# Designing a minibinder against a DUF2513 protein

The target is a DUF2513 domain-containing protein from Latilactobacillus, or possibly one domain of it: MKLNHDCVRDVLLEIESFPLRDFPLQLADLKKTPDQYSLEDTVYSLQQLMDAGYITGTCKMDFAGNYMLIIRTITWEGNKFLDNIRNPKIWSETTTTVAKKVGNASLNILSSVASKLITSSLGL

The starting design is a helical minibinder of 86 residues: SSPVERRAREIKGQIPAHRAEFIRLVRQVRDNSPELEKLEDDVVLMMIAIQQAEPPAVAALARTLDRLFDQLRAEVDRTKERERNQ

In silico complex, binder last:
């Protein structure tokens, strides 16, 4: 399945928008991202974010094929990634650069490009 | 509705109380070990499984949830003891 990069960014922003909580988020708590991108893209983005270590949580399927998904936190690495991609101009440059040079890219490449663009814009 | 469907609705209706118990337990500890994190996830996933289950399966899942809560309580107690003995 092809990763939708905008879905990744928007689901992270939606997760961040929730207040501090004692109960983990469930897939049903996410109202915006599945409506905008589809359930399948949202779940795939969450799985990739978990695999990358950007969020903590788990995803399983029940016997009927429904997703059982919980999201606990955005990790330190996830917050660093989110800070780099929050700015729409940096994000547009990141996705454009990846599309031109690599095409379909993993989160690792996306994160590296975003980090370099932020560093360059700051003169570091 | 059938007796099985009524029992399933009753059990699913208890999930808010189980969520409150979960919150009460996790607030008792500061640290989250891998063992505690695993049990917390298992409890929450079982609550989701119950909500999504068809009526015939609900009662068996509820019994599993009870066992998972027992394990979570025990691990919370062990964590509290470790924190007290720091």
């Amino acid at each position: 399945m092809k990763l939708n990069h905008d879905c990744v960014r928007d689901v992270l922003l939606e997760i961040e928008s929730f207040p501090l909580r004692d109960f983990p988020l469930q897939l049903a708590d996410l109202k915006k991202t599945p409506d905008q991108y589809s359930l399948e893209d949202t779940v795939y983005s969450l799985q990739q974010l978990m695999d990358a270590g950007y969020i903590t949580g788990t995803c399983k399927m029940d016997f009927a094929g429904n997703y059982m998904l919980i999201i606990r936190t955005i990790t330190w690495e996830g917050n660093k990634f989110l800070d780099n991609i929050r700015n729409p101009k940096i994000w547009s440059e990141t996705t454009t650069t990846v599309a031109k040079k690599v095409g379909n890219a993993s989160l690792n490449i996306l994160s590296s490009v975003a980090s370099k663009l932020i560093t360059s814009s700051l003169g570091l | 509705s059938s007796p099985v469907e009524r029992r399933a609705r009753e059990i699913k209706g208890q999930i808010p109380a189980h969520r409150a118990e979960f919150i009460r337990l996790v607030r008792q500890v500061r640290d989250n070990s891998p063992e505690l994190e695993k049990l917390e996830d298992d409890v929450v996933l079982m609550m989701i499984a119950i909500q999504q289950a068809e009526p015939p399966a609900v009662a068996a899942l509820a019994r599993t949830l009870d066992r998972l809560f027992d394990q979570l309580r025990a691990e919370v107690d062990r964590t509290k003891e470790r924190e007290r003995n720091q």

The site on the target has two parts. Loop residues Asp22, Phe23, Pro24 and Gln26 form one, and strand residues including Thr58, Lys60, Asp62, Met68, Ile70 and Arg72 form the other. The binder's helix 1 meets the loop, while its helix 2 reaches across both parts.

Nothing here is measured in a lab: every structure and every outcome is a computed prediction. Each new design is made from, and compared with, the best one so far, called the working design. Edits always refer to binder residues.

## Around the target's Phe23

The first design is p.Arg19Ala + p.Phe22Asp + p.Leu45Lys + p.Met47Tyr. Binder Arg19, Phe22 and Met47 all rest against target Phe23, and Leu45 lies on target Thr58, Lys60 and Met68. The modeled complex suggests that these edits greatly loosen binding. No reliable pose emerges, so there are no new contacts to read. Disturbing three partners of one aromatic ring while putting a positive charge beside target Lys60 offers several plausible causes. The starting design stays in place.

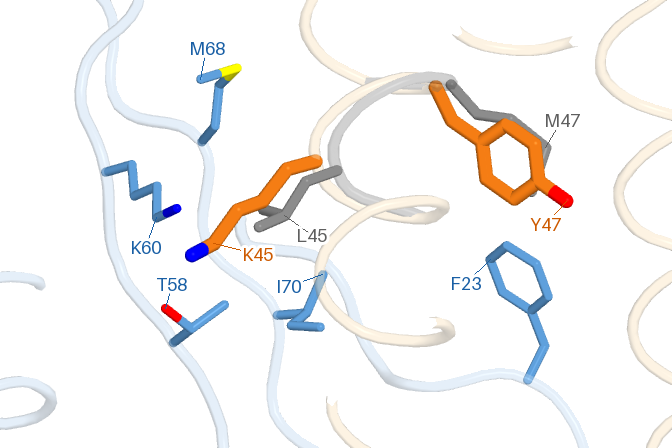
The p.Leu45Lys and p.Met47Tyr edits are laid onto the earlier pose near target Phe23, Lys60 and Met68, with old side chains gray, new ones orange and target residues blue. In every panel, a dashed line is a polar contact in that particular model; the text counts only contacts that most of the models share.

Next, p.Arg19Tyr alone replaces one of the side chains touching target Phe23. This edit pushes predicted binding sharply downward and is dropped. Again the binder finds no dependable placement. Two aromatic rings might seem natural partners, but arginine's flexible chain may fit beside Phe23 in a way that a rigid ring cannot, and its charge may matter too.

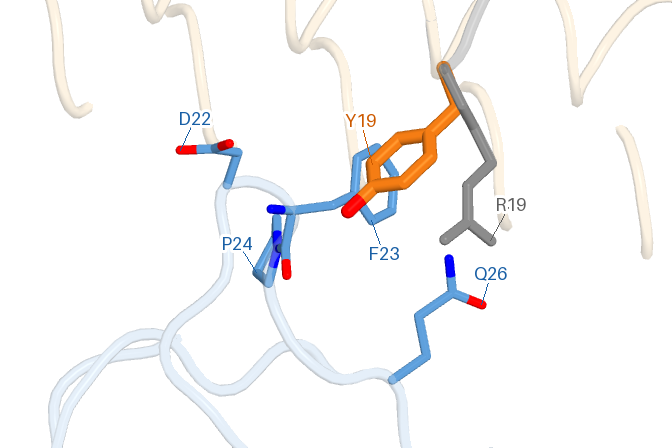
The p.Arg19Tyr edit is laid onto the earlier pose near target Asp22, Phe23, Pro24 and Gln26.

## The rim and the target's Arg72

In p.Glu40Gln + p.Glu54Pro, the edits fall in helix 2 and a binder loop, and neither glutamate has a lasting target contact. After these edits, the predicted affinity is higher, and this becomes the working design. The new residues make no lasting contact either, so the interface does not explain the gain. Less negative charge or a stiffer loop could help, but the two edits cannot be separated.

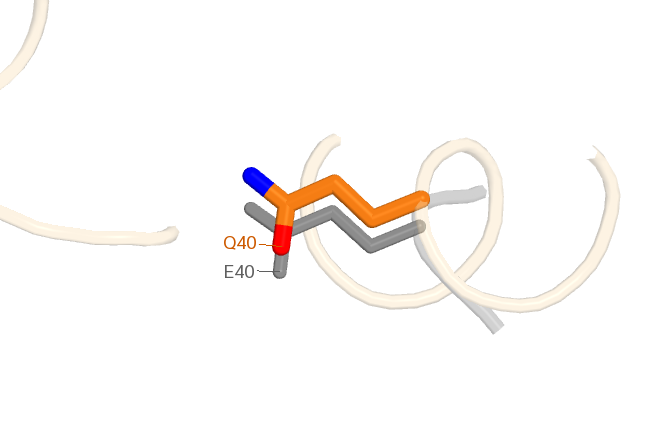
The p.Glu40Gln edit is shown, with no target residue near enough to draw.

The edit p.Phe22Tyr adds a hydroxyl to a binder ring that, in the working design, touches target Phe23 and Pro24. The model suggests that it tightens binding, and it is carried forward. Tyr22 keeps both contacts and adds a hydrogen bond to target Arg72. The likely lesson is that a small polar addition pays when it reaches a partner and leaves the existing packing intact.

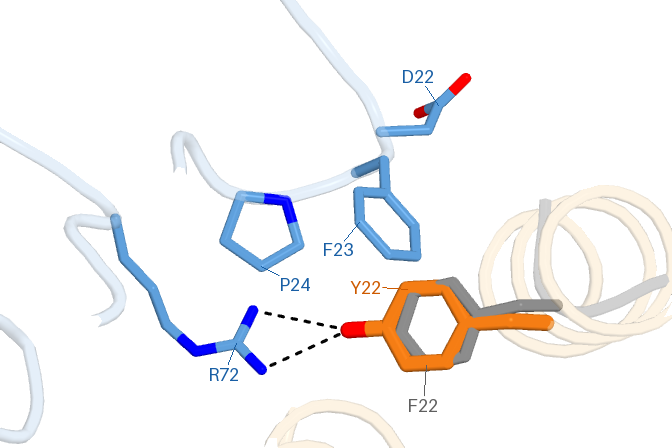
The p.Phe22Tyr edit is shown with target Asp22, Phe23, Pro24 and Arg72.

With p.Ala60Glu + p.Gln71Glu, two helix 3 residues that have no regular contact with the target become acidic. Predicted binding goes essentially nowhere, and the edits are not kept. Both glutamates also stay off the target, which probably explains the indifference.

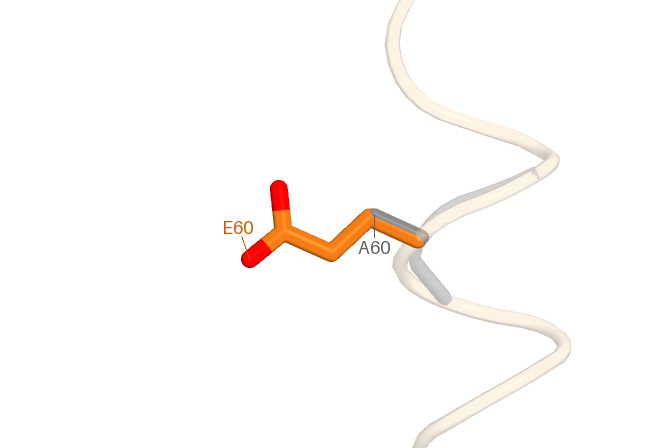
The p.Ala60Glu edit is shown, with no target residue close by.

## The target loop and its partners

The design p.Arg19Gln + p.Val44Leu changes a neighbor of target Phe23 and the valine that sits against target Phe23, Pro24 and Ile70. After these edits, the expected affinity is lower, so the working design stands. Both new residues keep their predecessors' partners, and binder Leu45 gains target Ile70. However, binder Tyr22 loses target Pro24, and binder Asp41 loses target Ile70. The larger leucine may nudge its neighbors out of position, though the loss of Arg19 could also be responsible.

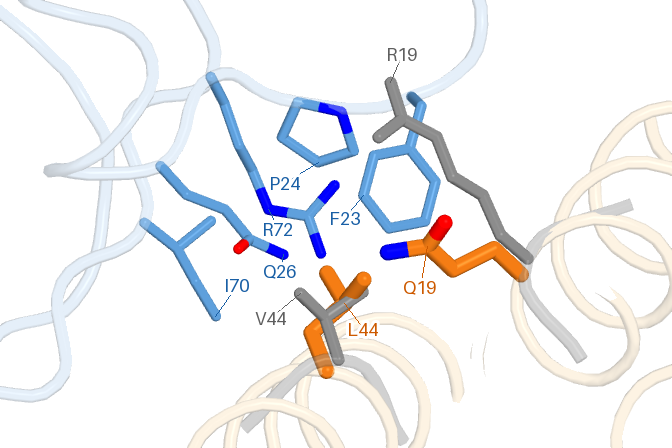
The p.Val44Leu and p.Arg19Gln edits are shown with target Phe23, Pro24, Ile70 and Arg72.

Next comes p.Arg19Tyr + p.Tyr22Phe + p.Arg27Lys + p.Ala49Val. Binder Arg19 and Tyr22 meet target Phe23, with Tyr22 also reaching target Pro24 and Arg72. Binder Arg27 forms a salt bridge with target Asp22, and Ala49 grazes target Met68. The prediction is for much looser binding, without a trustworthy pose, and the set is discarded. Since p.Arg19Tyr was damaging by itself, this says little about the other edits.

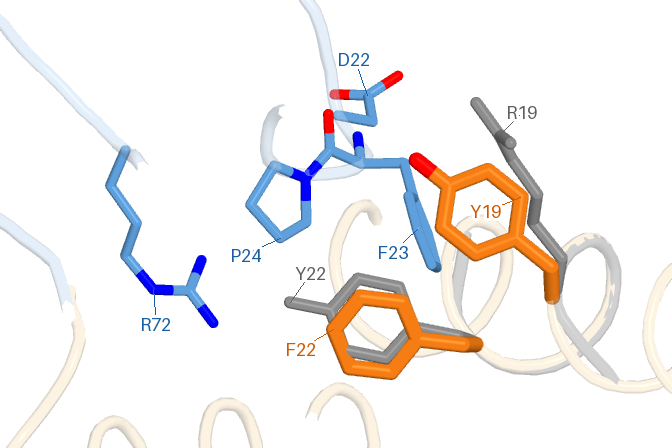
The p.Arg19Tyr and p.Tyr22Phe edits are laid onto the earlier pose near target Asp22, Phe23, Pro24 and Arg72.

The pair p.Tyr22Phe + p.Arg27Ala alters the binder residues that bond to target Arg72 and Asp22, respectively. It drives computed binding steeply downward and is not kept. The pose shifts, Phe22 retains only target Phe23, and Ala27 has no stable contact. Losing two polar anchors together probably lets helix 1 slip.

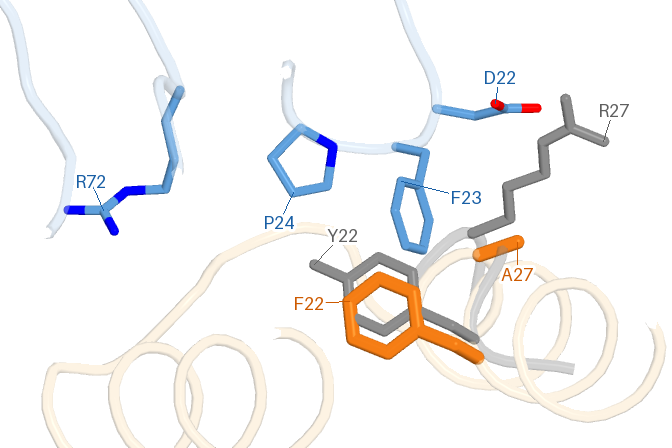
The p.Tyr22Phe and p.Arg27Ala edits are shown with target Asp22, Phe23, Pro24 and Arg72.

Now p.Ala60Glu appears alone, at a helix 3 position without a lasting target contact. The predicted affinity is about the same, and the working design is unchanged. Glu60 finds no target partner, consistent with a position that has little say in binding.

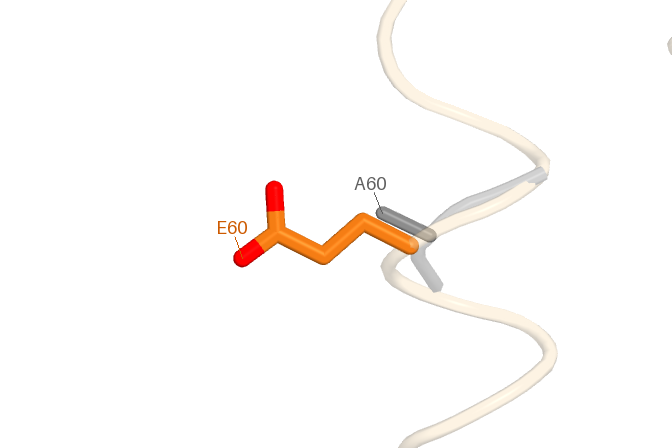
The p.Ala60Glu edit is shown, with no target residue within drawing range.

The design p.Arg27Tyr + p.Gln52Lys replaces the binder's salt bridge partner for target Asp22 and its hydrogen bond partner for target Asp62. The modeled complex points to far weaker binding, and the pair is set aside. Tyr27 only skims target Asp22, while Lys52 brushes target Asp62, Asn66, Tyr67 and Met68. Lysine could in principle pair with Asp62, yet no salt bridge forms. Trading two defined bonds for glancing contacts is the likely cost.

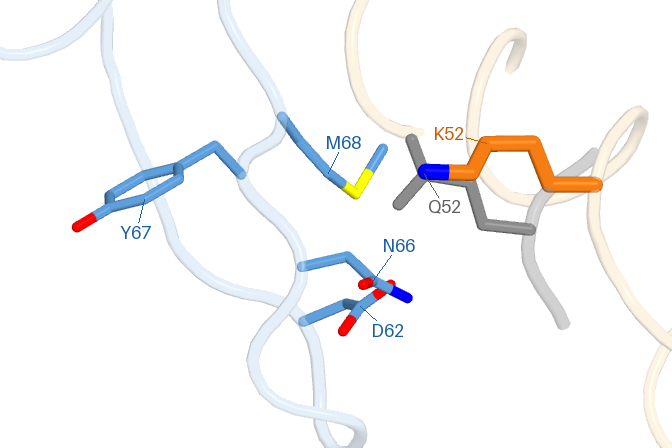
The p.Gln52Lys edit is shown with target Asp62, Asn66, Tyr67 and Met68.

## Helix 2 and the target's strands

In p.Asp41Glu + p.Ile48Thr, both edits fall on helix 2. In the working design, Asp41 hydrogen-bonds to target Thr58, touches Ile70 and forms a salt bridge with Arg72, while binder Ile48 lies against target Gln26 and Met68. These edits send predicted binding far downward and are dropped. Glu41 keeps the salt bridge and still touches Thr58, but loses the hydrogen bond and Ile70. Thr48 stays on Met68 and hydrogen-bonds to Gln26, while binder Tyr22 loses target Pro24. Apparently, keeping a charge and adding a bond do not make up for a poorer fit.

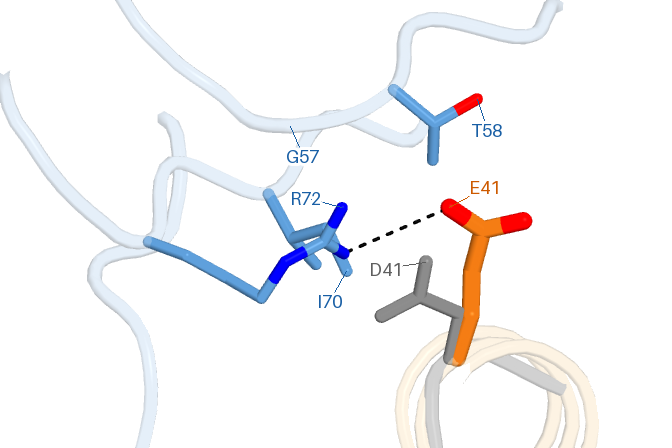
The p.Asp41Glu edit is shown with target Thr58, Ile70 and Arg72.

The single edit p.Ile48Lys changes that same neighbor of target Gln26 and Met68. Afterward, the computed affinity is much lower, so Ile48 stays. Lys48 touches Met68 but not Gln26, and binder Gln52 loses its hydrogen bond to target Asp62, although binder Leu45 picks up target Ile70. This spot probably needs a compact hydrophobic side chain, which neither a long charged lysine nor a small polar threonine supplies.

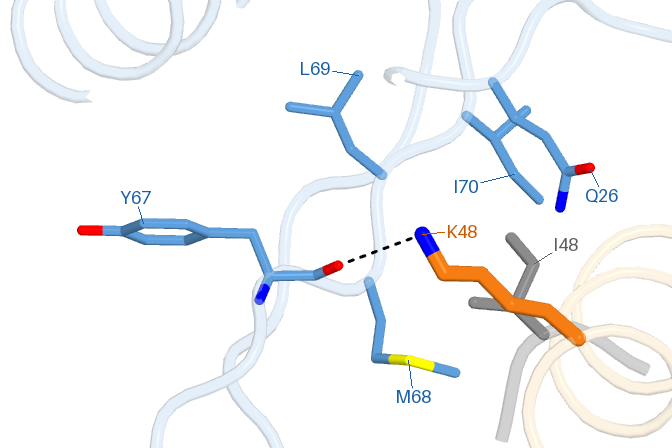
The p.Ile48Lys edit is shown with target Gln26, Met68 and Ile70.

## The contact helices and their flanks

The design p.Arg24Glu + p.Val26Arg + p.Gln40Ile + p.Val58Ser changes peripheral positions. Binder Val26 grazes target Asp22, binder Gln40 grazes target Arg72, and the other two have no lasting contact. The model suggests greatly loosened binding, and none of the edits is kept. No new residue holds on to the target. Elsewhere, binder Ile23, Arg27 and Asp41 lose their packing against target Phe23, Asp22 and Ile70, respectively, while binder Leu45 gains Ile70. The harm seems indirect, perhaps through altered packing of the binder's own helices.

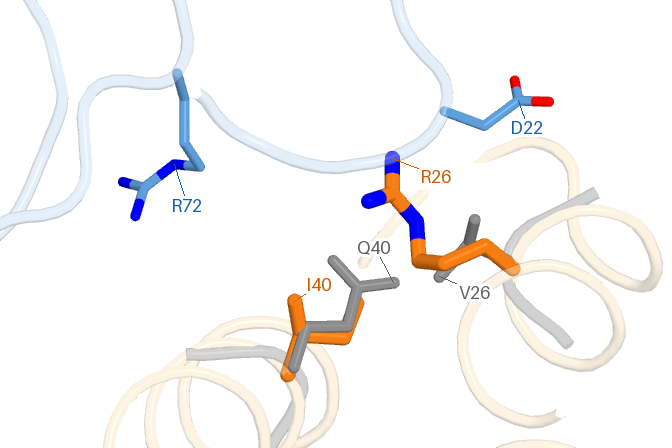
The p.Val26Arg and p.Gln40Ile edits are shown with target Asp22 and Arg72.

The set p.Tyr22Phe + p.Val26Gln + p.Arg27Ala + p.Gln52Asn changes the binder residues bonded to target Arg72, Asp22 and Asp62, along with the valine that skims Asp22. It pushes expected binding strongly downward and is discarded. Binder Gln26 gains a hydrogen bond to the backbone of target Asp22, but binder Phe22 keeps only target Phe23, and Ala27 and Asn52 lose steady contact. The new bond presumably cannot replace the lost anchors.

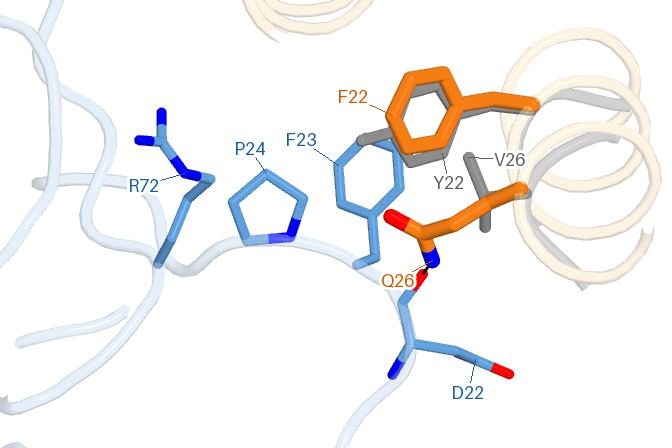
The p.Tyr22Phe and p.Val26Gln edits are shown with target Asp22, Phe23, Pro24 and Arg72.

Next is p.Tyr22Trp + p.Val44Trp + p.Leu45Trp + p.Ile48Leu. Between them, the old residues cover target Phe23, Pro24, Gln26, Lys60, Met68 and Ile70, and Tyr22 bonds to target Arg72. After these edits, the predicted affinity is far lower, and the working design stands. No convincing pose is found. Three tryptophans probably overfill a closely packed interface, though no single edit can be blamed.

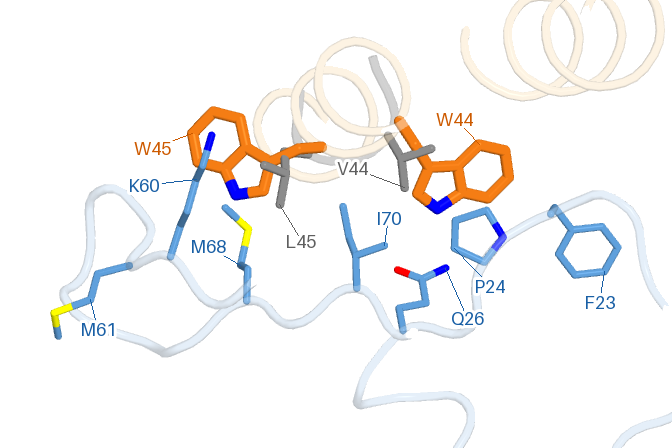
The p.Val44Trp and p.Leu45Trp edits are shown with target Phe23, Pro24, Lys60, Met68 and Ile70.

The edit p.Gln28Glu sits beside binder Arg27, at a position with no regular target contact. The modeled complex suggests that binding hardly changes, and the edit is not adopted. Glu28 also stays clear of the target, so its charge probably has little to act on.

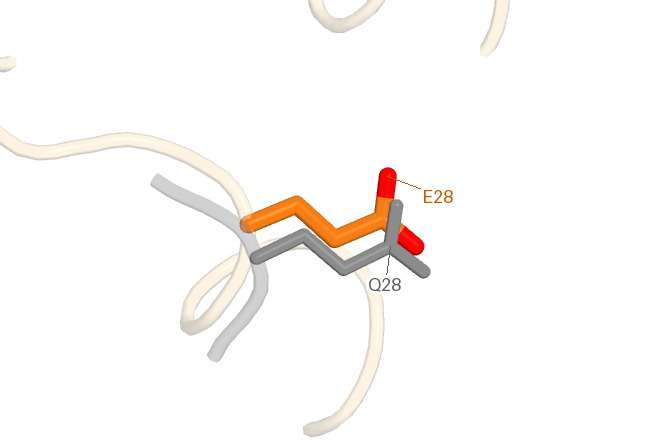
The p.Gln28Glu edit is shown, with no target residue close enough to include.

In p.Arg19Phe + p.Gln40Trp + p.Asp41Gln + p.Ile48Tyr, the old residues meet the target at Phe23 (Arg19), lightly at Arg72 (Gln40), at Thr58, Ile70 and Arg72 (Asp41), and at Gln26 and Met68 (Ile48). Predicted binding falls a long way, and the set is dropped. The pose is too uncertain to interpret. Added bulk and the loss of Asp41's charge are both plausible causes.

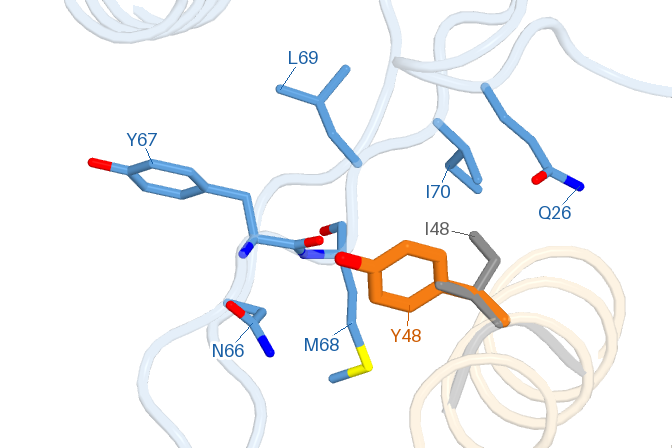
The p.Ile48Tyr edit is laid onto the earlier pose near target Gln26, Met68 and Ile70.

The design p.Glu37Arg + p.Met46Gln + p.Asp66Leu + p.Glu81Ala changes four residues without lasting target contacts in the working design, although Glu37 formed a salt bridge with target Arg72 at the start. After these edits, the predicted affinity is higher, and all four are carried forward. Only Arg37 reaches the target, lying against Arg72 despite their like charges. Arginines can stack, and binder Asp41 may offset the repulsion, but the contacts do not clearly explain the gain. Any of the four edits could contribute.

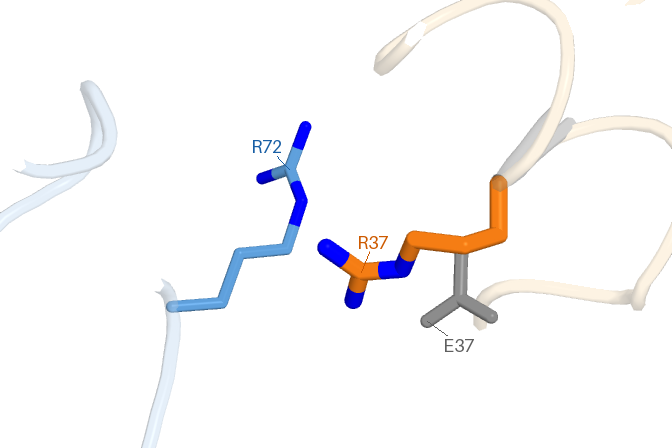
The p.Glu37Arg edit is shown with target Arg72.

The set p.Tyr22Arg + p.Ile23Leu + p.Asp41Phe + p.Gln52Lys changes both binder residues that bond to target Arg72, the isoleucine against target Asp22 and Phe23, and the glutamine bonded to target Asp62. The model suggests much looser binding, with no reliable pose, and the edits are not kept. Removing the acid beside Arg72 while adding another positive charge nearby is one likely difficulty.

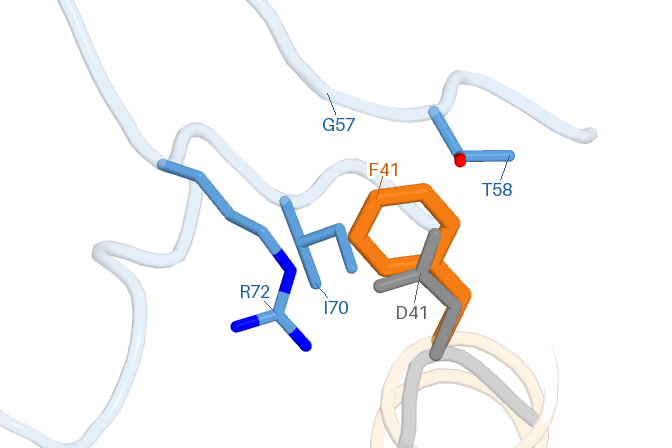
The p.Asp41Phe edit is laid onto the earlier pose near target Thr58, Ile70 and Arg72.

## The whole interface

The best design overall carries p.Phe22Tyr + p.Glu37Arg + p.Glu40Gln + p.Met46Gln + p.Glu54Pro + p.Asp66Leu + p.Glu81Ala. It is predicted to bind far better than the starting design, and its interface is modeled with confidence.

Its sequence is: SSPVERRAREIKGQIPAHRAEYIRLVRQVRDNSPELRKLQDDVVLQMIAIQQAPPPAVAALARTLLRLFDQLRAEVDRTKARERNQ

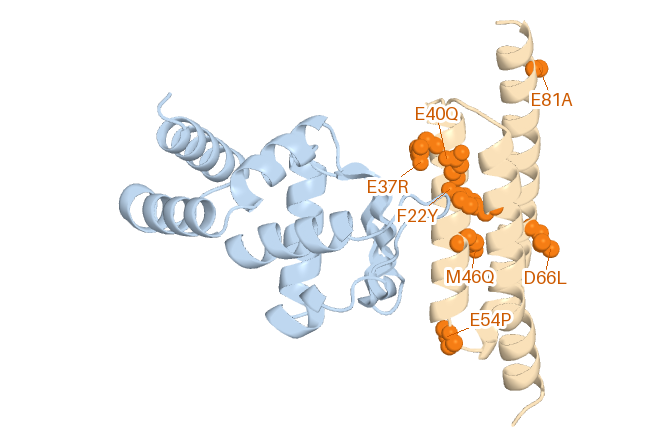
The final complex shows the target in pale blue and the binder in pale orange, with side chains that differ from the start as orange spheres.

The predictions favor a binder that surrounds target Phe23 with Arg19, Tyr22, Ile23, Val44 and Met47, and covers target Met68 with the aliphatic Leu45 and Ile48. Single edits give the clearest evidence: tyrosine over phenylalanine at binder position 22, arginine over tyrosine at 19, and isoleucine over lysine at 48.

Around that packing, the favored designs keep polar side chains of the right reach. Binder Arg27 pairs with target Asp22, Asp41 with target Thr58 and Arg72, Tyr22 with target Arg72, and Gln52 with target Asp62. Support for positions 27, 41 and 52 comes only from combined edits, as does support for Arg37 and the other retained changes at or beyond the rim.

The predictions argue against crowding the center with larger side chains, placing a charge at binder position 48, or giving up established polar bonds. Acidic replacements at binder positions 28, 60 and 71 appear neutral, but a residue with little target contact is not automatically free to change.